Engineer: How does a small protein grip a surface where greasy side chains lie among charges, amides and exposed backbone? It has to cover the hydrocarbon while offering partners to the polar groups it takes out of water. That is the problem at this site on large ribosomal subunit protein eL30 from Methanomicrobia.

The target is: MTKAKRVEYADVNRELQKVISDGKVVLGARETKKALRRRDAKLVIHASNCPQSLKYEIKELCEEAGVPIHEYHANSIELGLACGKPYSVASLCVLDTGGTDILRVLASSKVSGSGSDER

The starting minibinder is: GGYLNALYAYLERNFEDVSLDLLLATISDPDFRERVINIYEIGKKRQAKDPKKFRAYIKFLIRYVRDQNQ

Computed backbone of the complex, before any changes:
Amino acid sequence: MTKAKRVEYADVNRELQKVISDGKVVLGARETKKALRRRDAKLVIHASNCPQSLKYEIKELCEEAGVPIHEYHANSIELGLACGKPYSVASLCVLDTGGTDILRVLASSKVSGSGSDER
Amino acid sequence: GGYLNALYAYLERNFEDVSLDLLLATISDPDFRERVINIYEIGKKRQAKDPKKFRAYIKFLIRYVRDQNQ
């Protein structure tokens, strides 16, 4: 992994931990979709191996709700671990950022790594 | 083969702070090693007051590392 990225994976995990502690996060696809339909969502993060059908459904809901969506750098096992959980998390939804910098940290990673992402 | 499997089983049963160095020694990819360190610190911080939850988290992490090293 090169150091050319402006946001290191540790920075993403650190800010995610702050959101879990100081904000409000729901874990899992069912809870993510519920939050999006209720217009409670502020941000969605999904694992790199999130099933394509689920990813497509969540993307459509995010577009309808005007909610940013981010693909986590690792698979659902690692995303679950990054949330402090001993189980896989395919997607999660931030309902309240709690005053953290999560949106800015992810936006910075998009700017510096835009040549690699992907859409 | 058999040594690493025995090491992972030992770590699942007997994990202490010094055991992290043993787990990391099984990881050749430096980027993955750094991620595992970060993940360990997350679990340690969040489960500081609940040893059972910490052990469950650590077992899950050890199994993930083992599976990545096939």
């Amino acid at each position: 992994m090169t150091k050319a990225k402006r946001v290191e994976y540790a920075d993403v995990n650190r800010e995610l931990q702050k959101v879990i502690s100081d904000g409000k996060v729901v874990l899992g696809a069912r809870e993510t979709k519920k939050a999006l339909r209720r217009r409670d969502a502020k941000l969605v993060i999904h694992a790199s191996n999130c099933p394509q059908s689920l990813k497509y459904e969540i993307k459509e809901l995010c577009e309808e709700a005007g909610v940013p969506i981010h693909e986590y750098h690792a698979n659902s096992i690692e995303l679950g671990l990054a949330c402090g959980k001993p189980y896989s998390v395919a997607s999660l939804c931030v309902l309240d950022t709690g005053g953290t910098d999560i949106l800015r940290v992810l936006a910075s990673s998009k700017v510096s790594g835009s040549g690699s992402d992907e859409r | 083969g058999g040594y690493l499997n025995a090491l992972y089983a030992y770590l699942e049963r007997n994990f202490e702070d010094v055991s992290l160095d043993l787990l990391l020694a099984t990881i050749s990819d430096p980027d993955f090693r750094e991620r595992v360190i970060n993940i360990y610190e997350i679990g340690k911080k969040r489960q500081a007051k609940d040893p059972k939850k910490f052990r469950a988290y650590i077992k899950f992490l050890i199994r993930y590392v083992r599976d990545q090293n096939q």

Analyst: All structures and outcomes here are computed, and none comes from a binding experiment. The binder meets the target with its third and fourth helices. Each step makes a mutation in the best design so far.

Engineer: What happens with glycine in place of Arg35, in the binder's third helix?

Analyst: It comes out behind in the prediction. Arginine lies against target Glu78 and forms a salt bridge with it. The variant has no reliable pose, but glycine can supply neither contact and may also loosen the helix.

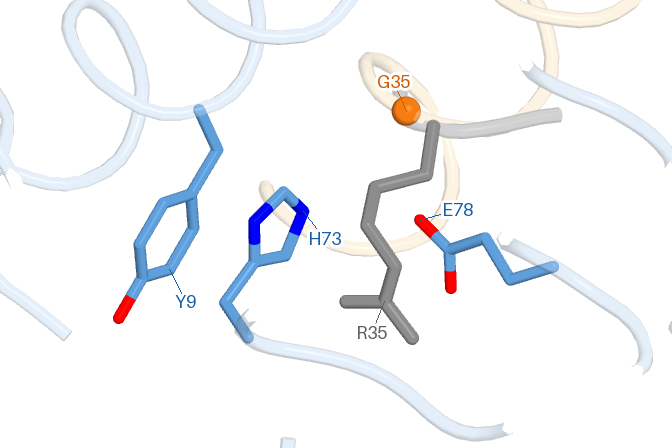
Glycine in place of Arg35, with the old side chain gray, the new residue orange, and target Tyr9, His73 and Glu78 blue. In every panel, a dashed line is a polar contact in that particular model; only those that persist from model to model count as bonds in the text.

Engineer: And threonine in place of Ile42, on the same helix?

Analyst: That is predicted to impair binding greatly. Isoleucine rests on target Gln17 and Ala82. Threonine's contacts are uncertain, though a smaller, polar side chain probably covers that patch poorly.

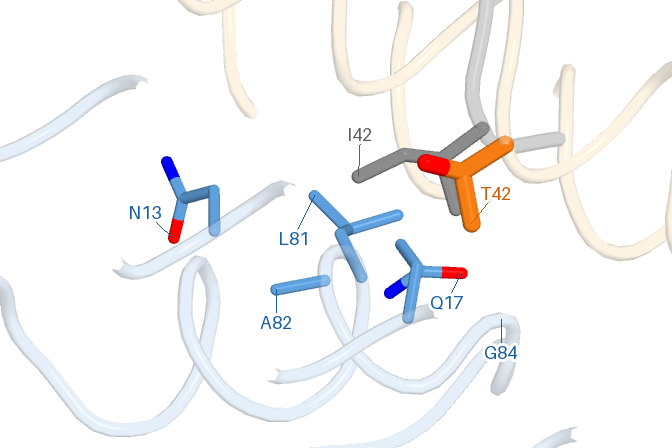
Threonine in place of Ile42, with target Gln17 and Ala82.

Engineer: Tyrosine in place of Phe32, also in the third helix?

Analyst: It is expected to hurt. Phenylalanine only grazes target Glu78, and the variant cannot be placed with confidence, so the contacts don't explain this.

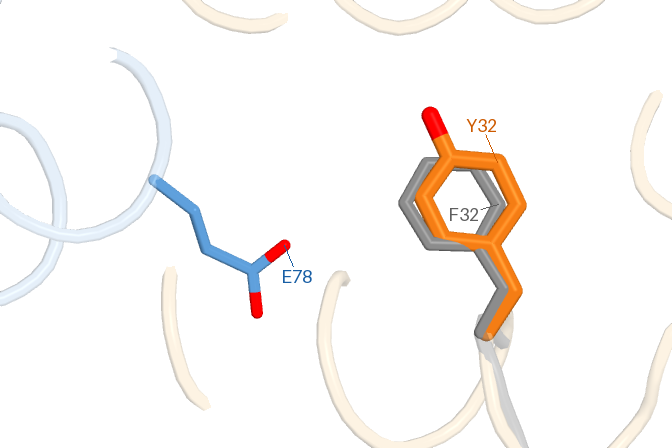
Tyrosine in place of Phe32, with target Glu78.

Engineer: In the fourth helix, what about glutamate in place of Tyr64?

Analyst: That design is far less likely to bind, by the model. Tyrosine covers target Ile77, Glu78 and Leu81 and hydrogen-bonds to that Glu78. No clear pose emerges, but the mutation removes the ring and would presumably set two negative charges together.

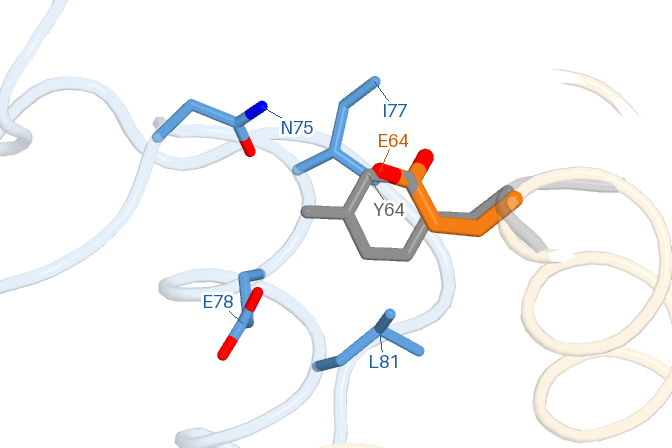
Glutamate in place of Tyr64, laid onto the earlier pose, with target Ile77, Glu78 and Leu81.

Engineer: Alanine in place of Tyr57, on that helix too?

Analyst: It falls far behind in the prediction. Tyrosine lies across target Leu81, Gly84 and Lys85, with a hydrogen bond to the backbone of that leucine. The new arrangement is unresolved, but a methyl group could hardly do either job.

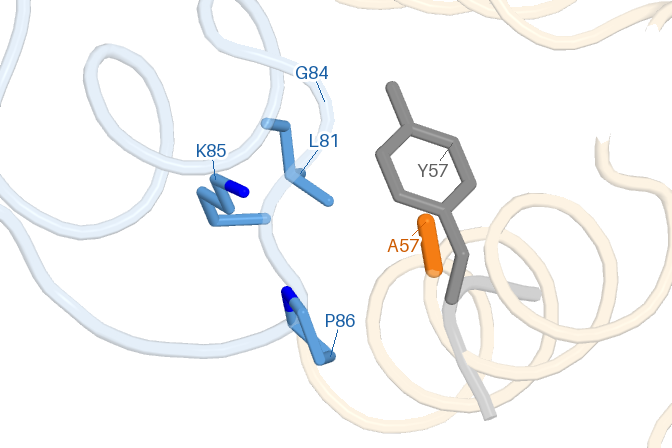
Alanine in place of Tyr57, with target Leu81, Gly84 and Lys85.

Engineer: A turn along, tyrosine in place of Phe60?

Analyst: This is predicted to be harmless, with no real gain. Either ring contacts target Ile77, Leu81, Pro86 and Tyr87. The hydroxyl adds a hydrogen bond to the backbone of target Ser88, perhaps only repaying the cost of leaving water. Phenylalanine stays.

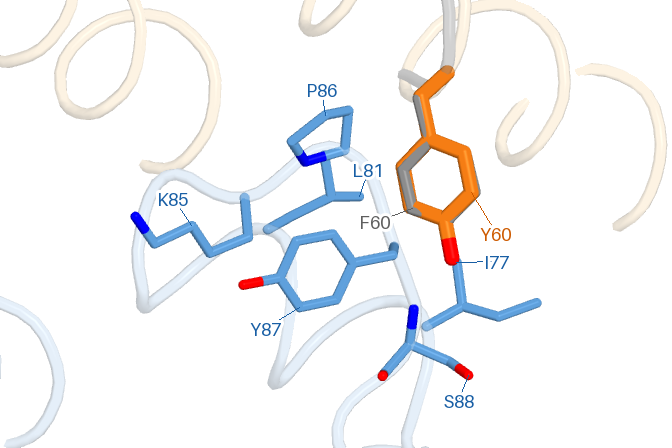
Tyrosine in place of Phe60, with target Ile77, Leu81, Pro86, Tyr87 and Ser88.

Engineer: How about valine in place of Tyr57?

Analyst: It is predicted to be harmful. Its contacts can't be assigned, but valine lacks the hydroxyl that bonds to target Leu81 and is probably too short to reach the adjoining loop.

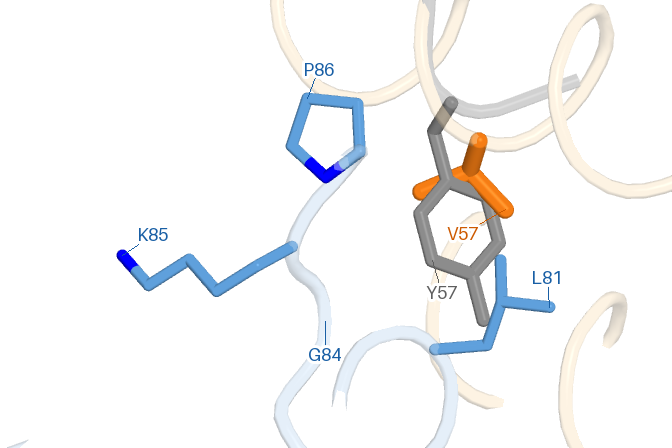
Valine in place of Tyr57, laid onto the earlier pose, with target Leu81, Gly84 and Lys85.

Engineer: And histidine in place of Tyr57?

Analyst: That too is expected to hurt, and its pose is uncertain. Histidine has a ring and can donate a hydrogen bond, but touching the target's loop while bonding to its backbone seems to take tyrosine's length.

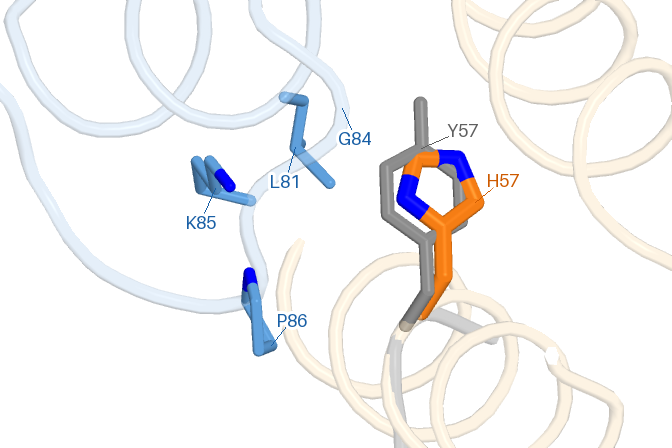
Histidine in place of Tyr57, laid onto the earlier pose, with target Leu81, Gly84 and Lys85.

Engineer: What does leucine in place of Phe60 do?

Analyst: It leaves the design less likely to bind, by the model, with no dependable pose. Leucine is greasy too, so the patch from target Ile77 to Tyr87 apparently prefers a broad, flat ring.

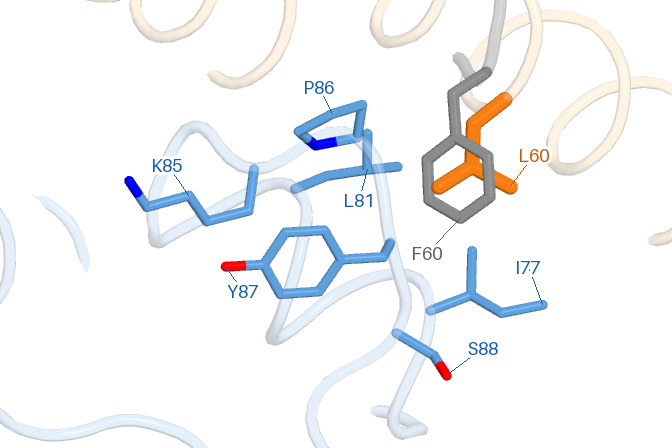
Leucine in place of Phe60, with target Ile77, Leu81, Pro86 and Tyr87.

Engineer: Histidine in place of Arg35?

Analyst: The prediction puts it behind. Its placement is unclear, but histidine is shorter and mostly uncharged, so the salt bridge to target Glu78 is probably lost.

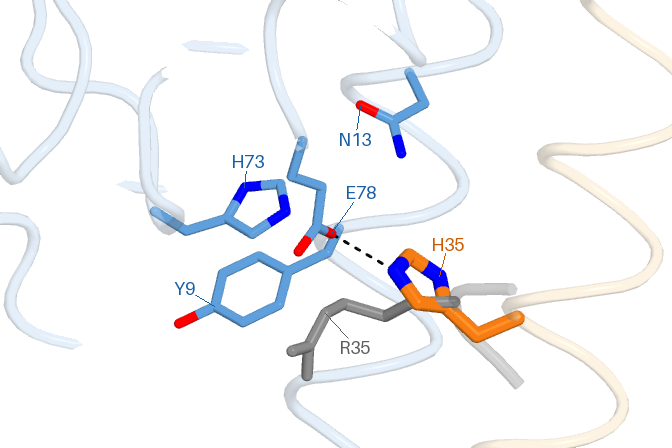
Histidine in place of Arg35, with target His73 and Glu78.

Engineer: What about phenylalanine in place of Tyr64?

Analyst: It is expected to hurt badly. Only the hydroxyl goes, yet the model no longer settles on a pose. That points to the hydrogen bond with target Glu78 as important.

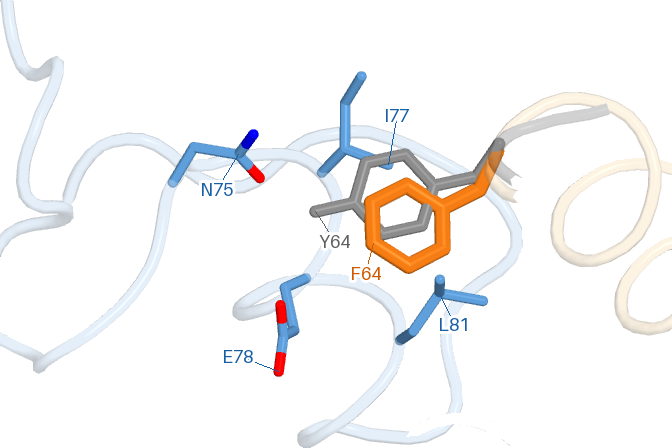
Phenylalanine in place of Tyr64, with target Ile77, Glu78 and Leu81.

Engineer: Histidine in place of Phe60?

Analyst: That is predicted to be very harmful. The new contacts are unknown, but a smaller, polar ring likely makes a poor cover for target Ile77, Leu81 and Pro86. Tyrosine, which is tolerated, keeps the six-carbon ring.

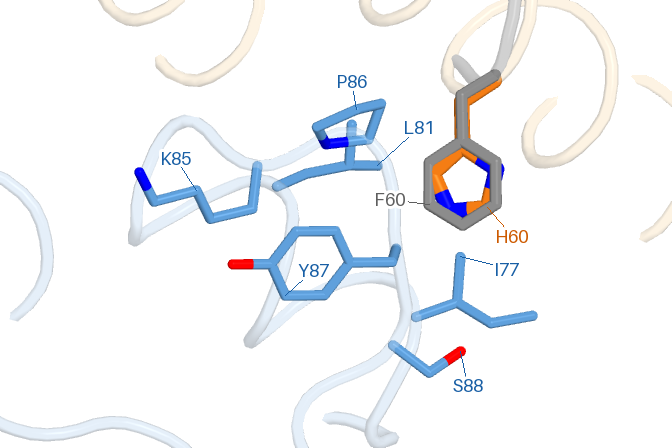
Histidine in place of Phe60, with target Ile77, Leu81, Pro86 and Tyr87.

Engineer: And lysine in place of Arg35?

Analyst: It comes out far behind in the prediction, without a trustworthy pose. Charge alone seems insufficient, and target Glu78 may need arginine's reach and flat, forked tip. The contacts don't explain why lysine fares worse than glycine.

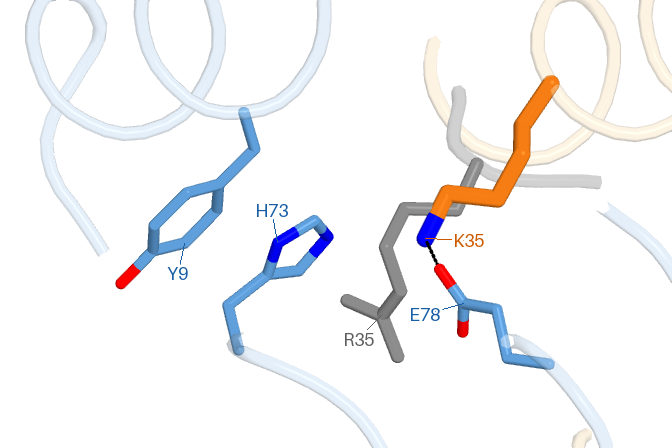
Lysine in place of Arg35, with target His73 and Glu78.

Engineer: Methionine in place of Ile42?

Analyst: This is predicted to impair binding. The geometry is in doubt, but a long, flexible chain may fit target Gln17 and Ala82 less snugly than isoleucine does. The starting sequence remains the best design so far.

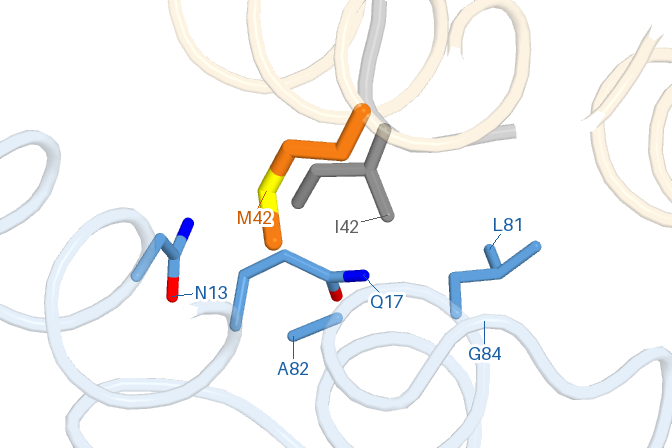
Methionine in place of Ile42, with target Gln17 and Ala82.

Engineer: In the first helix, aspartate in place of Ala9?

Analyst: It comes out far ahead in the prediction and is carried forward. Neither residue keeps any steady contact with the target. Elsewhere, binder Asp31 gains a salt bridge to target Lys5. The effect looks indirect, perhaps through overall charge or the binder's fold, and the contacts leave its cause open.

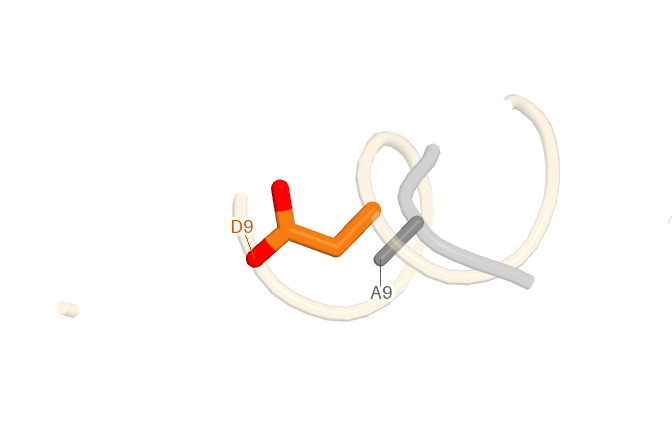
Aspartate in place of Ala9, with no target residue near enough to draw.

Engineer: On that design, tyrosine in place of Arg35?

Analyst: By the model, it is much less likely to bind. Tyrosine merely brushes target Arg6, Asn13 and Glu78, and the salt bridge is gone. Binder Arg46 gains contact with target Gly84, but binder Asp31, Glu34 and Asn38 lose their links to target Lys5, Arg6 and Asn13 respectively. Losing arginine seems to unsettle this stretch of helix.

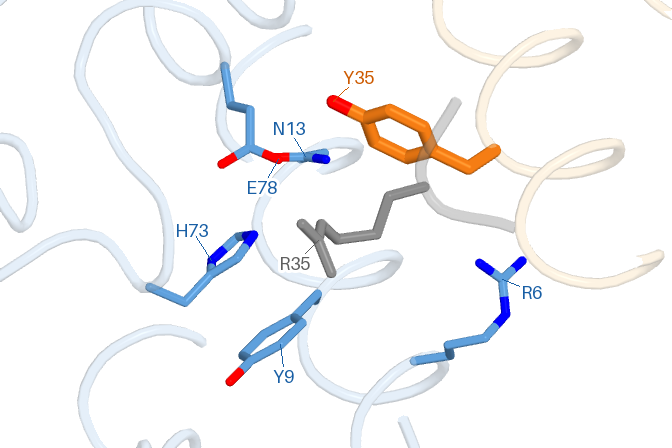
Tyrosine in place of Arg35, with target Arg6, Asn13 and Glu78.

Engineer: Isoleucine in place of Phe32?

Analyst: It is predicted to impair binding sharply, so phenylalanine stays. The faint touch on target Glu78 disappears. Binder Asp31 trades its bridge to target Lys5 for contact with target Met1, and binder Tyr64 leaves target Asn75. Since tyrosine also falls behind here, Phe32 may help hold the binder's helices in position.

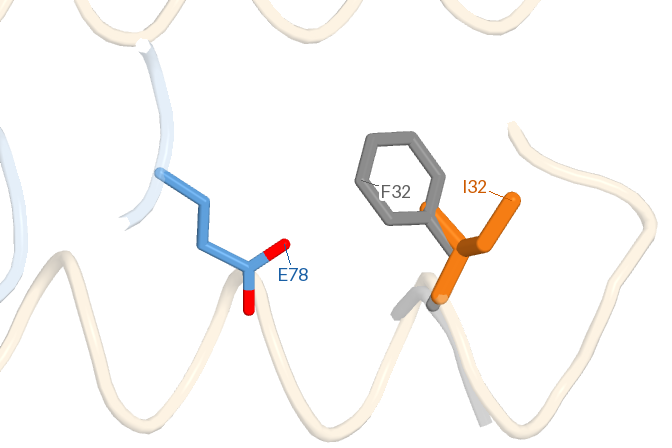
Isoleucine in place of Phe32, with target Glu78.

Engineer: Leucine in place of Ile39, in the third helix?

Analyst: That is expected to help, and it is kept. Leucine retains the contacts with target Glu78 and Leu81 and adds target Ala82, probably because branching farther from the backbone fills the space better. The bridge from binder Asp31 to target Lys5 is lost, suggesting that it is dispensable.

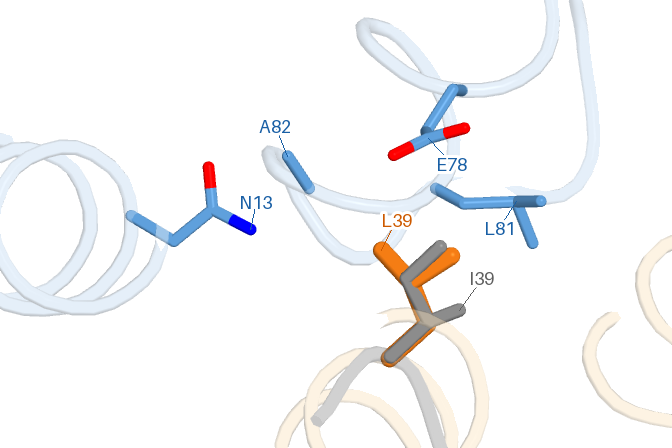
Leucine in place of Ile39, with target Glu78, Leu81 and Ala82.

Engineer: Which design is best overall?

Analyst: The one carrying Asp9 and Leu39, predicted to be far ahead of the start, with a confidently modelled interface: GGYLNALYDYLERNFEDVSLDLLLATISDPDFRERVINLYEIGKKRQAKDPKKFRAYIKFLIRYVRDQNQ

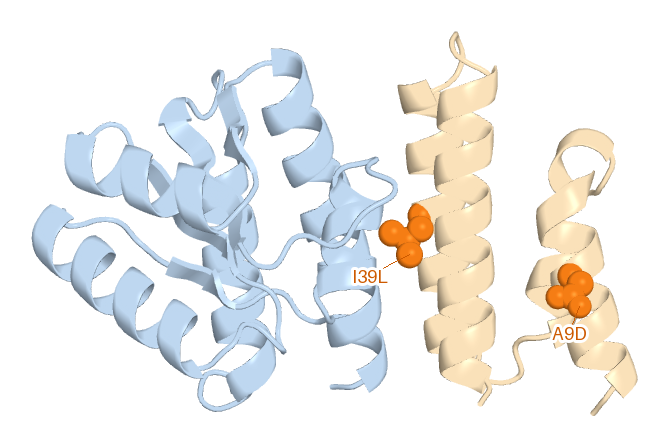
The final complex, with the target pale blue, the binder pale orange, and the changed side chains, Asp9 and Leu39, as orange spheres.

Engineer: So what does this target want from a binder?

Analyst: The predictions favor a nonpolar cover around target Leu81 and Ala82. On the binder, that means leucine at 39, isoleucine at 42, and phenylalanine or tyrosine at 60. They also favor precise polar partners: binder Arg35 and Tyr64 for target Glu78, and binder Tyr57 for the backbone of target Leu81.

At the rim, binder Asp31 pairs with target Arg6, binder Asn38 with target Asn13, and binder Arg46 with target Gln17 and Ser21, though no mutation tests these positions. Beyond the main contacts, the predictions prefer Asp9 and Phe32 in the binder.

They argue against shrinking the binder's aromatic side chains, removing the hydroxyl of Tyr64, putting a polar or flexible residue at 42, or replacing Arg35, even with another positive charge.